# Side-chain swaps in a minibinder for UPF0145 protein DRN74_01745

The target is UPF0145 protein DRN74_01745, from the DPANN group.

Target sequence: MSAMKEYIHVVSTAEVPGYEIIDIKGLVWGTTVRAKFLGKDLLAIFRSLVGGEIKEYTDMVNIARRQAIERMVANAKALGANAVVNVHIGSTSQVLPGTVELFAYGTAVVIRPKKKKRK

Starting binder sequence: DNNIMTKEEERVVKKIVRKMKKELKKYDGFDDAIFFGFKAGDKVEVFISIKLPDEEDAEEAADFAFDVADENGYIFFDEYDEDGNLLLTLEQ

In silico complex, binder last:
Amino acid sequence: MSAMKEYIHVVSTAEVPGYEIIDIKGLVWGTTVRAKFLGKDLLAIFRSLVGGEIKEYTDMVNIARRQAIERMVANAKALGANAVVNVHIGSTSQVLPGTVELFAYGTAVVIRPKKKKRK
Amino acid sequence: DNNIMTKEEERVVKKIVRKMKKELKKYDGFDDAIFFGFKAGDKVEVFISIKLPDEEDAEEAADFAFDVADENGYIFFDEYDEDGNLLLTLEQ
Repeated sequence: MSAMKEYIHVVSTAEVPGYEIIDIKGLVWGTTVRAKFLGKDLLAIFRSLVGGEIKEYTDMVNIARRQAIERMVANAKALGANAVVNVHIGSTSQVLPGTVELFAYGTAVVIRPKKKKRK
Repeated sequence: DNNIMTKEEERVVKKIVRKMKKELKKYDGFDDAIFFGFKAGDKVEVFISIKLPDEEDAEEAADFAFDVADENGYIFFDEYDEDGNLLLTLEQ
């Protein structure tokens, strides 16, 4: 059994290098909305001491990014795809009540390895 | 580039996936597990989403994933998603 049989390839390009697309399943996306309990408390934004980034917000954004991608991939797998190409990640700029909304979308496809020609 | 794995990176990803599949097969949640990965910027990330409701199983799986990440020079973190899946992340 191939170790990569259940693995889903995820790329922002139109193709996975070394693979050819043999079926297109369609558009898939995943969305994550996370409420920050610190959204009303801007002091948490400035809790970073001198010279530091606001790590708590960076961590939350990264968690949301991963979960948006995870949901997109789950939807692709449900369609019988083994890859998602043309992946984009986006967010809204109006996270005013202390929420972070991220989404990932792409095209779910079935790919197979290209056969190398012998020279 | 920031979205294309090198052949060496792909080889390491395949090794990680193989080891994780071999270990995680013992759990009931394996049948619905999702393995995926991508490269963003200079970092390769490998993910496993698996439903492990038993806290001891989740800790065991996370400990194994930590060891796999460490032996390949990757860092590890885990989290639960909103659907109760354990999301294991191995990151270059």

Every structure and every change in binding described here is a prediction, not a measurement.

## The sheet and the loop leading into it

What does Ala40→Gln, in the binder's first strand, do to the starting design?

Predicted affinity is lower. Neither the small alanine nor the longer, polar glutamine keeps a steady hold on the target. Elsewhere, binder Asp83 gains a salt bridge to target Arg71, while binder Asn3 loses its hydrogen bond to target Ser12. The contacts give no direct explanation, and the starting sequence remains the working design.

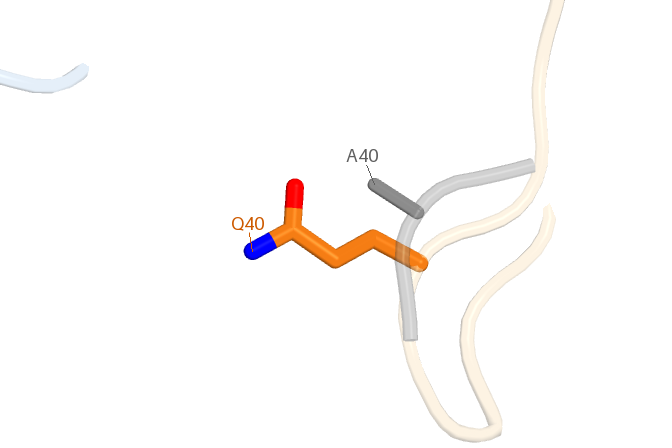
Ala40→Gln, with the old side chain gray and the new one orange; target residues, blue in close-ups, are too distant to appear here. In every panel, a dashed line is a polar contact in that particular model; the text follows the consensus of the predictions, so the two can differ.

How does Asp81→Glu, a longer acid in the third strand, compare?

The mutant ranks about the same and is not kept. Aspartate rests against target Gln67 and Glu70, close to the latter's negative charge. Glutamate gives up that packing and reaches a salt bridge with target Arg71, but stays near Glu70. The gain and the loss may cancel.

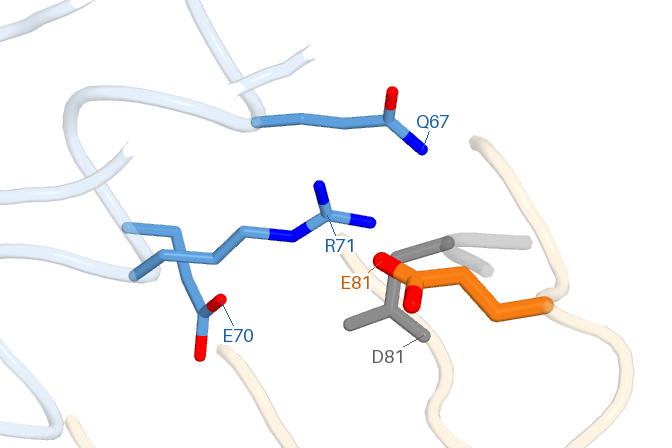
Asp81→Glu beside target Gln67, Glu70 and Arg71.

What follows from reversing a charge in the second strand with Glu45→Arg?

Computed binding goes down sharply. Glutamate forms a salt bridge with target Arg65, whereas the mutant cannot be placed reliably on the target. The likely cause is that an attractive pair becomes two positive charges facing each other.

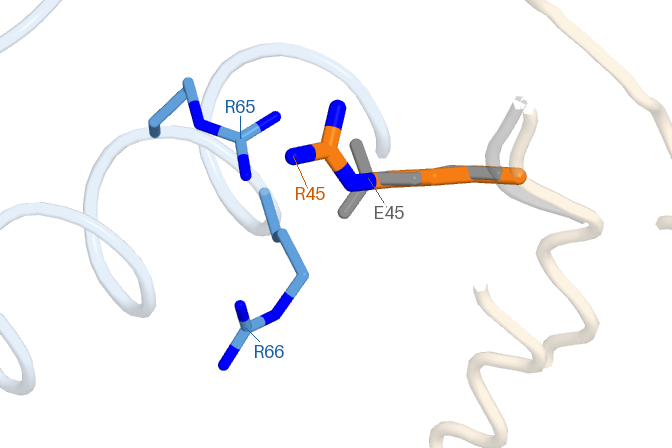
Glu45→Arg laid onto the working design's pose, with target Arg65 and Arg66.

How does the first strand respond to Phe36→Leu?

Predicted affinity is much lower. The phenylalanine ring lies among target Ile8, Val10, Ile69, Glu70 and Val73, bridging a strand and a helix. With leucine, no dependable complex emerges. Leucine is also hydrophobic, but probably lacks the breadth to fill this site.

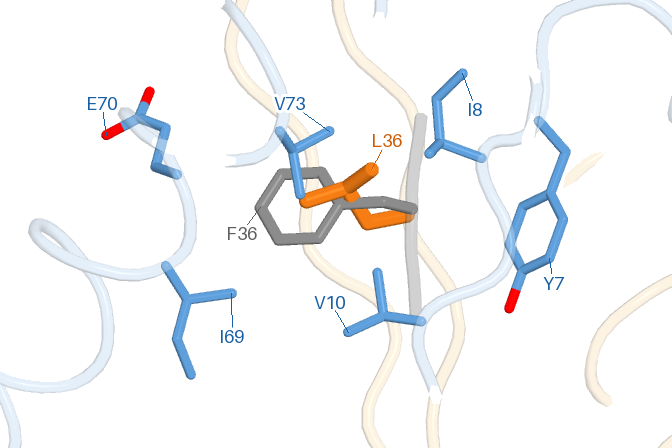
Phe36→Leu laid onto the working design's pose, among target Tyr7, Ile8, Val10, Ile69, Glu70 and Val73.

What about Ala33→Ile, in the loop just before that strand?

It ranks far lower. Alanine hydrogen-bonds to target Lys77 through its backbone, which isoleucine could do in principle, yet the mutant's placement is uncertain. A bulky, branched side chain may distort or crowd the loop.

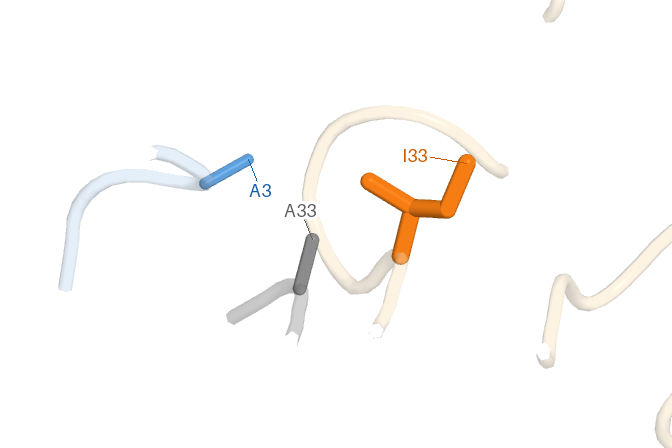
Ala33→Ile, shown with target Ala3.

Back in the first strand, what is the effect of Phe35→Val?

Computed binding drops steeply. Phe35 leans on target Tyr7 and shares a backbone hydrogen bond with target Ile8. Valine generally suits strands, but this mutant has no well-defined bound position, which suggests that the large aromatic side chain matters too.

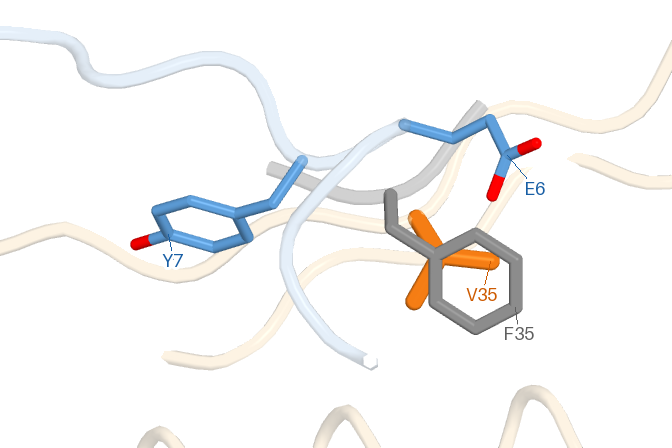
Phe35→Val laid onto the working design's pose, near target Glu6 and Tyr7.

Where does Thr89→Asp, in the fourth strand, rank?

It falls far below the working design. Threonine sits against target Arg66, so an acid might seem a natural partner, but the model no longer settles on a complex. Aspartate is a poorer strand former than threonine, and that cost may outweigh any attraction.

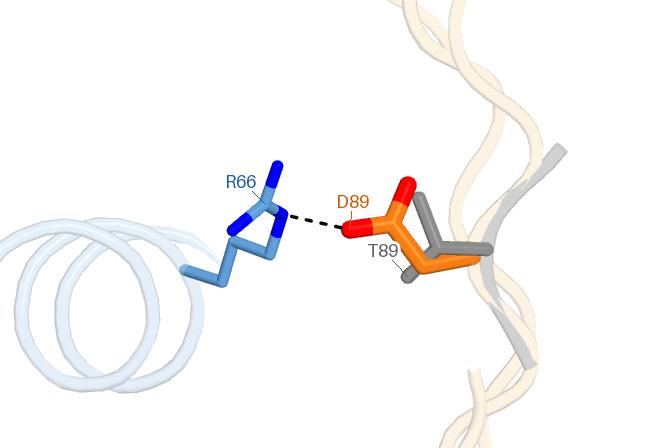
Thr89→Asp next to target Arg66.

## The first helix

What happens when Glu10→Ala shortens a side chain on the binder's first helix?

Predicted affinity is far lower. Glu10 has no lasting target contact in the working design, yet the alanine mutant cannot be positioned with confidence. The contacts of this design do not account for the loss.

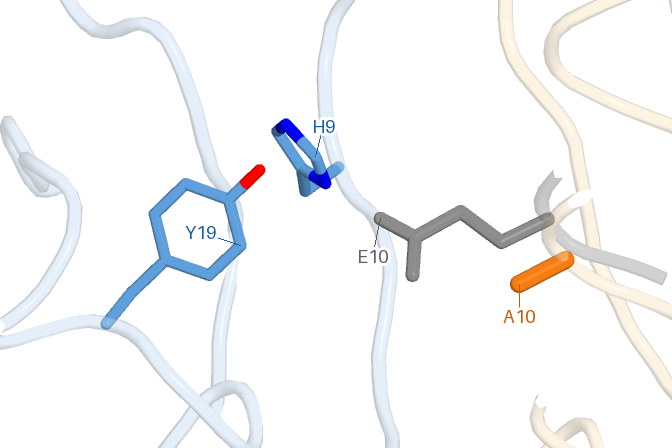
Glu10→Ala with target His9 and Tyr19.

Two turns along the helix, how does Val17→Lys fare?

This mutant ranks much lower. Valine nestles against target Met4 and Tyr7, and with lysine the bound arrangement becomes unclear. A long, charged side chain is plausibly costly to bury against these largely nonpolar neighbors.

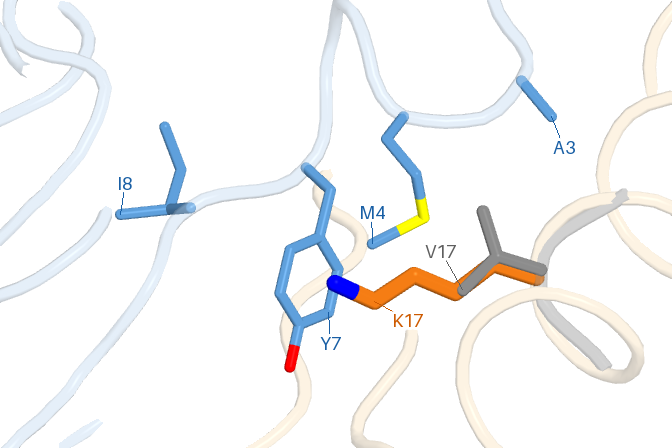
Val17→Lys laid onto the working design's pose, with target Ala3, Met4, Tyr7 and Ile8.

## Polar positions facing the target helix

What does Ser49→Glu do in the binder's second strand?

Computed binding goes down by a wide margin. Serine fits against target Glu70 and hydrogen-bonds to it, while the mutant yields no trustworthy complex. Glutamate is larger, lacks the hydroxyl donor and brings a like charge, any of which could be responsible.

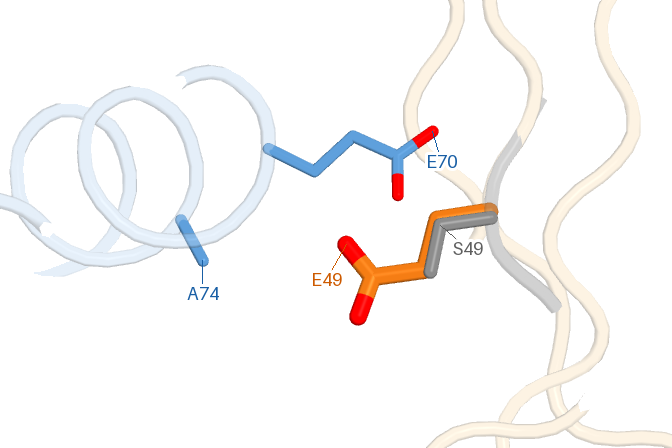
Ser49→Glu near target Glu70 and Ala74.

How does the uncharged counterpart, Ser49→Gln, compare with the working design?

It also ranks far lower. Glutamine could donate a hydrogen bond to target Glu70, but again the binder's position is unresolved. Charge repulsion cannot explain both mutants, so the simpler inference is that this spot needs a short side chain.

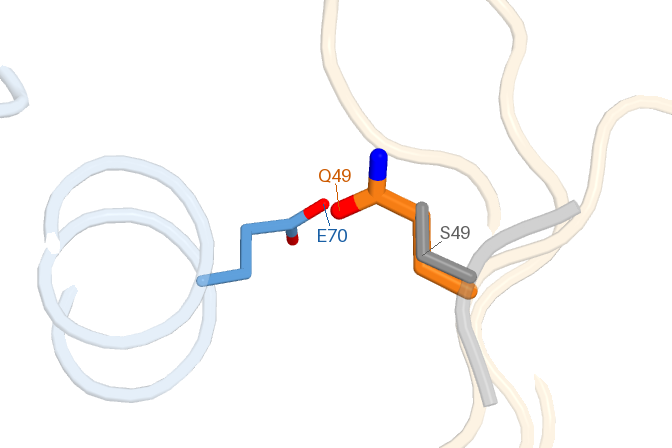
Ser49→Gln beside target Glu70.

What is the result of the third-strand charge reversal Asp81→Lys?

Predicted affinity is lower. Lysine would remove the like-charge pairing with target Glu70, but no reliable structure supports a new salt bridge. Since glutamate is tolerated here, an acid may suit the wider surroundings, which include target Arg71.

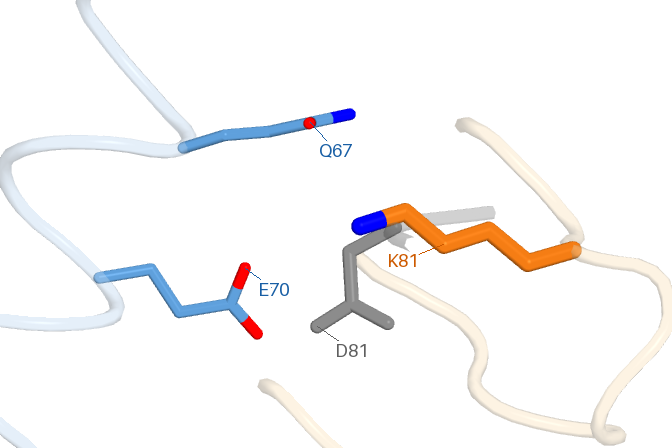
Asp81→Lys laid onto the working design's pose, with target Gln67 and Glu70.

On the same strand, what comes of Glu79→Met?

There is a large fall in computed binding. Glutamate touches target Ile63 and forms a salt bridge with target Arg66. Methionine could supply the nonpolar contact but not the charge, which may be why the mutant finds no clear place on the target.

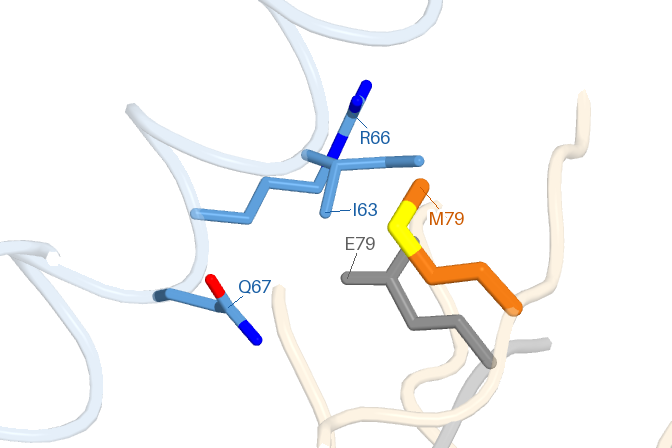
Glu79→Met with target Ile63, Arg66 and Gln67.

What does Asp32→Asn change in the binder's second helix?

Predicted affinity is essentially unchanged, and the swap is not adopted. Both residues only graze target Lys77, so the charge at this position seems to contribute little.

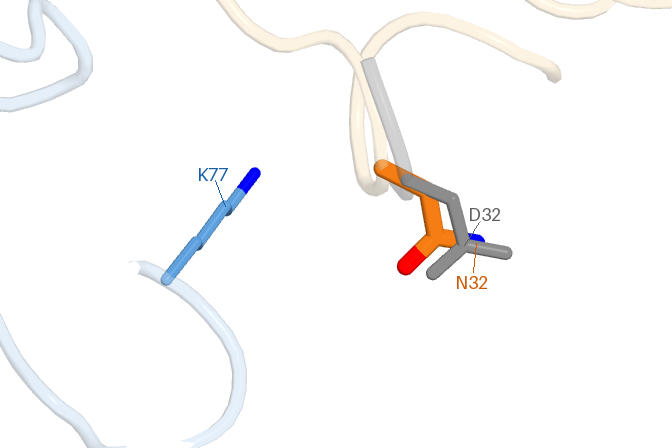
Asp32→Asn near target Lys77.

How does an aromatic swap in the third strand, Glu79→Tyr, turn out?

The mutant ranks much lower. Tyrosine can hydrogen-bond, but it cannot reproduce the salt bridge to target Arg66, and the modelled complex is unreliable. As with methionine, the missing negative charge is a likely cause.

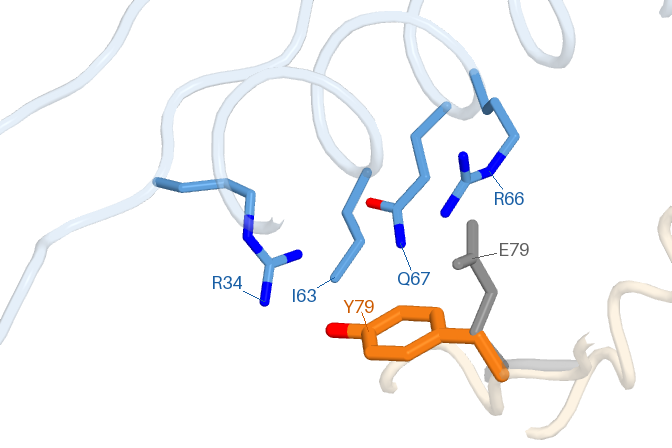
Glu79→Tyr laid onto the working design's pose, with target Arg34, Ile63, Arg66 and Gln67.

## The N-terminal loop

What is the effect of removing a single carbon with Ile4→Val?

Predicted affinity is much higher, and this mutant becomes the working design. Isoleucine contacts target Thr13 and Pro17, whereas valine keeps only Pro17. The binder's first helix also changes partners: Glu10 now lies against target Tyr19 and hydrogen-bonds to it, and Lys14 moves from target Met4 to Lys5. Binder Val17 lets go of target Met4, and binder Arg18 of target Ala3. The smaller residue may allow the helix to seat more favorably, since its own contacts do not explain the gain.

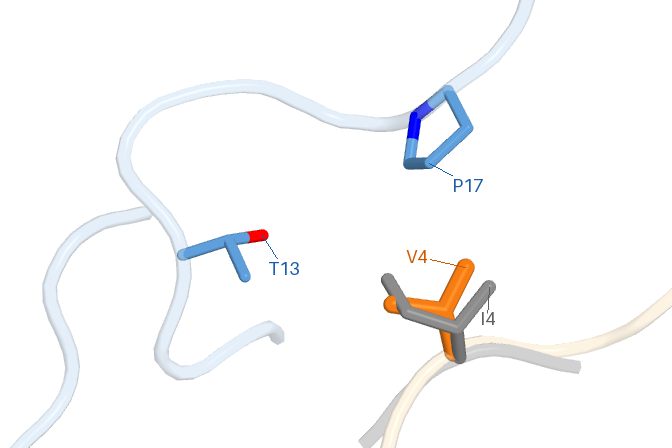
Ile4→Val with target Thr13 and Pro17.

## The sheet and the second helix

With Val4 in place, how does Glu79→Ile fare in the third strand?

Computed binding goes down heavily, so the swap is dropped. Isoleucine retains neither the contact with target Ile63 nor the salt bridge to Arg66. Farther off, binder Gly37 loses its backbone hydrogen bond to target Val10, although binder Ile34 gains contact with target Val73. Methionine, tyrosine and isoleucine differ in shape but are all uncharged, which points to the acid as the important feature.

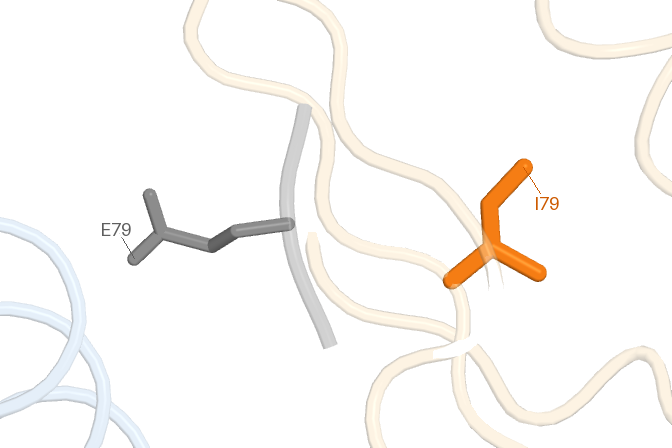
Glu79→Ile, with the old binder laid onto the new pose and no target residue near enough to draw.

What does Phe30→Ser do in the binder's second helix?

It ranks far below the working design and is not kept. Neither residue engages the target steadily, but binder Glu10 loses its hold on target Tyr19, and binder Lys14 and Val17 return to target Met4. This undoes much of the rearrangement seen with Val4. Phe30 may support the binder's own fold in a way that a small, polar serine cannot.

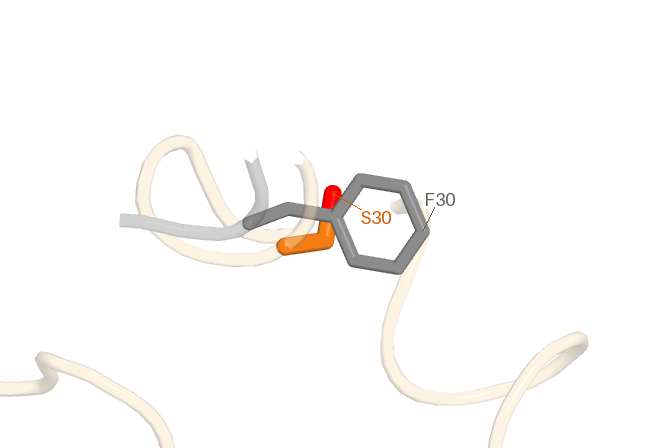
Phe30→Ser, with no target residue within drawing distance.

What happens when Phe38→Met puts a flexible chain in place of a first-strand ring?

Predicted affinity is higher, and the swap joins Val4 in the working design. Methionine meets target Val10 and Ile69, just as phenylalanine does. Binder Phe36 gains contact with Val10, while binder Lys14 loses a hydrogen bond to target Tyr19. Methionine may adapt better to this hydrophobic patch and leave the nearby ring room to settle.

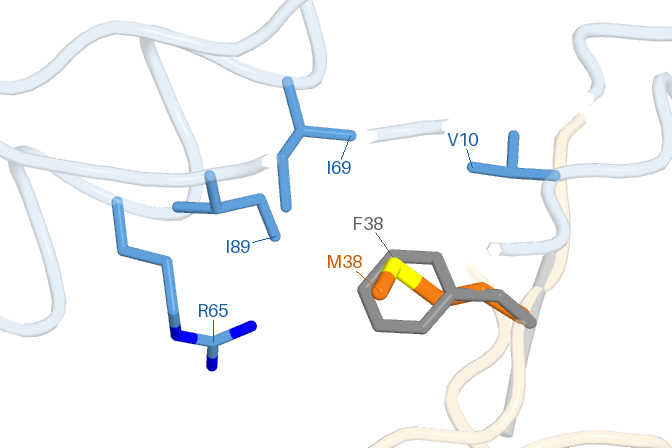
Phe38→Met among target Val10, Arg65, Ile69 and Ile89.

## The whole interface

The best design carries Ile4→Val + Phe38→Met and ranks far higher than the start.

Final binder sequence: DNNVMTKEEERVVKKIVRKMKKELKKYDGFDDAIFFGMKAGDKVEVFISIKLPDEEDAEEAADFAFDVADENGYIFFDEYDEDGNLLLTLEQ

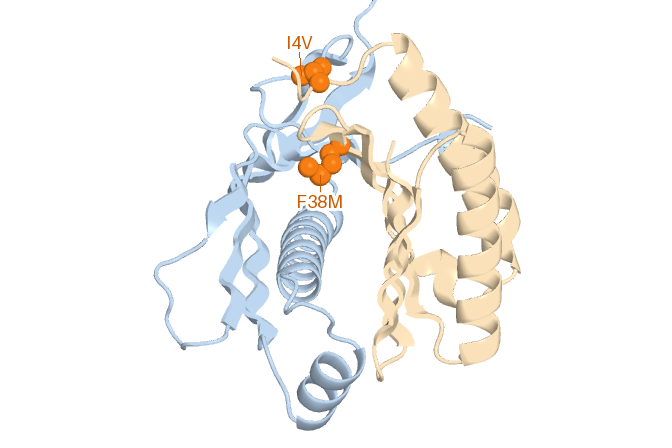
The final complex, with the target pale blue, the binder pale orange and the side chains of Val4 and Met38 as orange spheres.

The predictions favor a binder whose first strand pairs with target Ile8 and Val10 through the backbones of Phe35 and Gly37. That strand does best with aromatic rings at 35, against target Tyr7, and at 36, between the target's strand and helix, and with a flexible hydrophobic methionine at 38. Valine suits binder position 4, beside target Pro17, and position 17, beside target Tyr7.

Along the target helix, the predictions favor acids at binder positions 45 and 79 to meet Arg65 and Arg66, a small serine at 49 for Glu70, and alanine at 33 near Lys77. They disfavor removing those acids, enlarging the small residues, placing lysine at 17 or 81, or placing aspartate at 89. They also favor keeping binder Glu10, which meets target Tyr19 in the final design, and Phe30 and Ala40, where the swaps tried lower predicted affinity even though neither position has a steady partner on the target.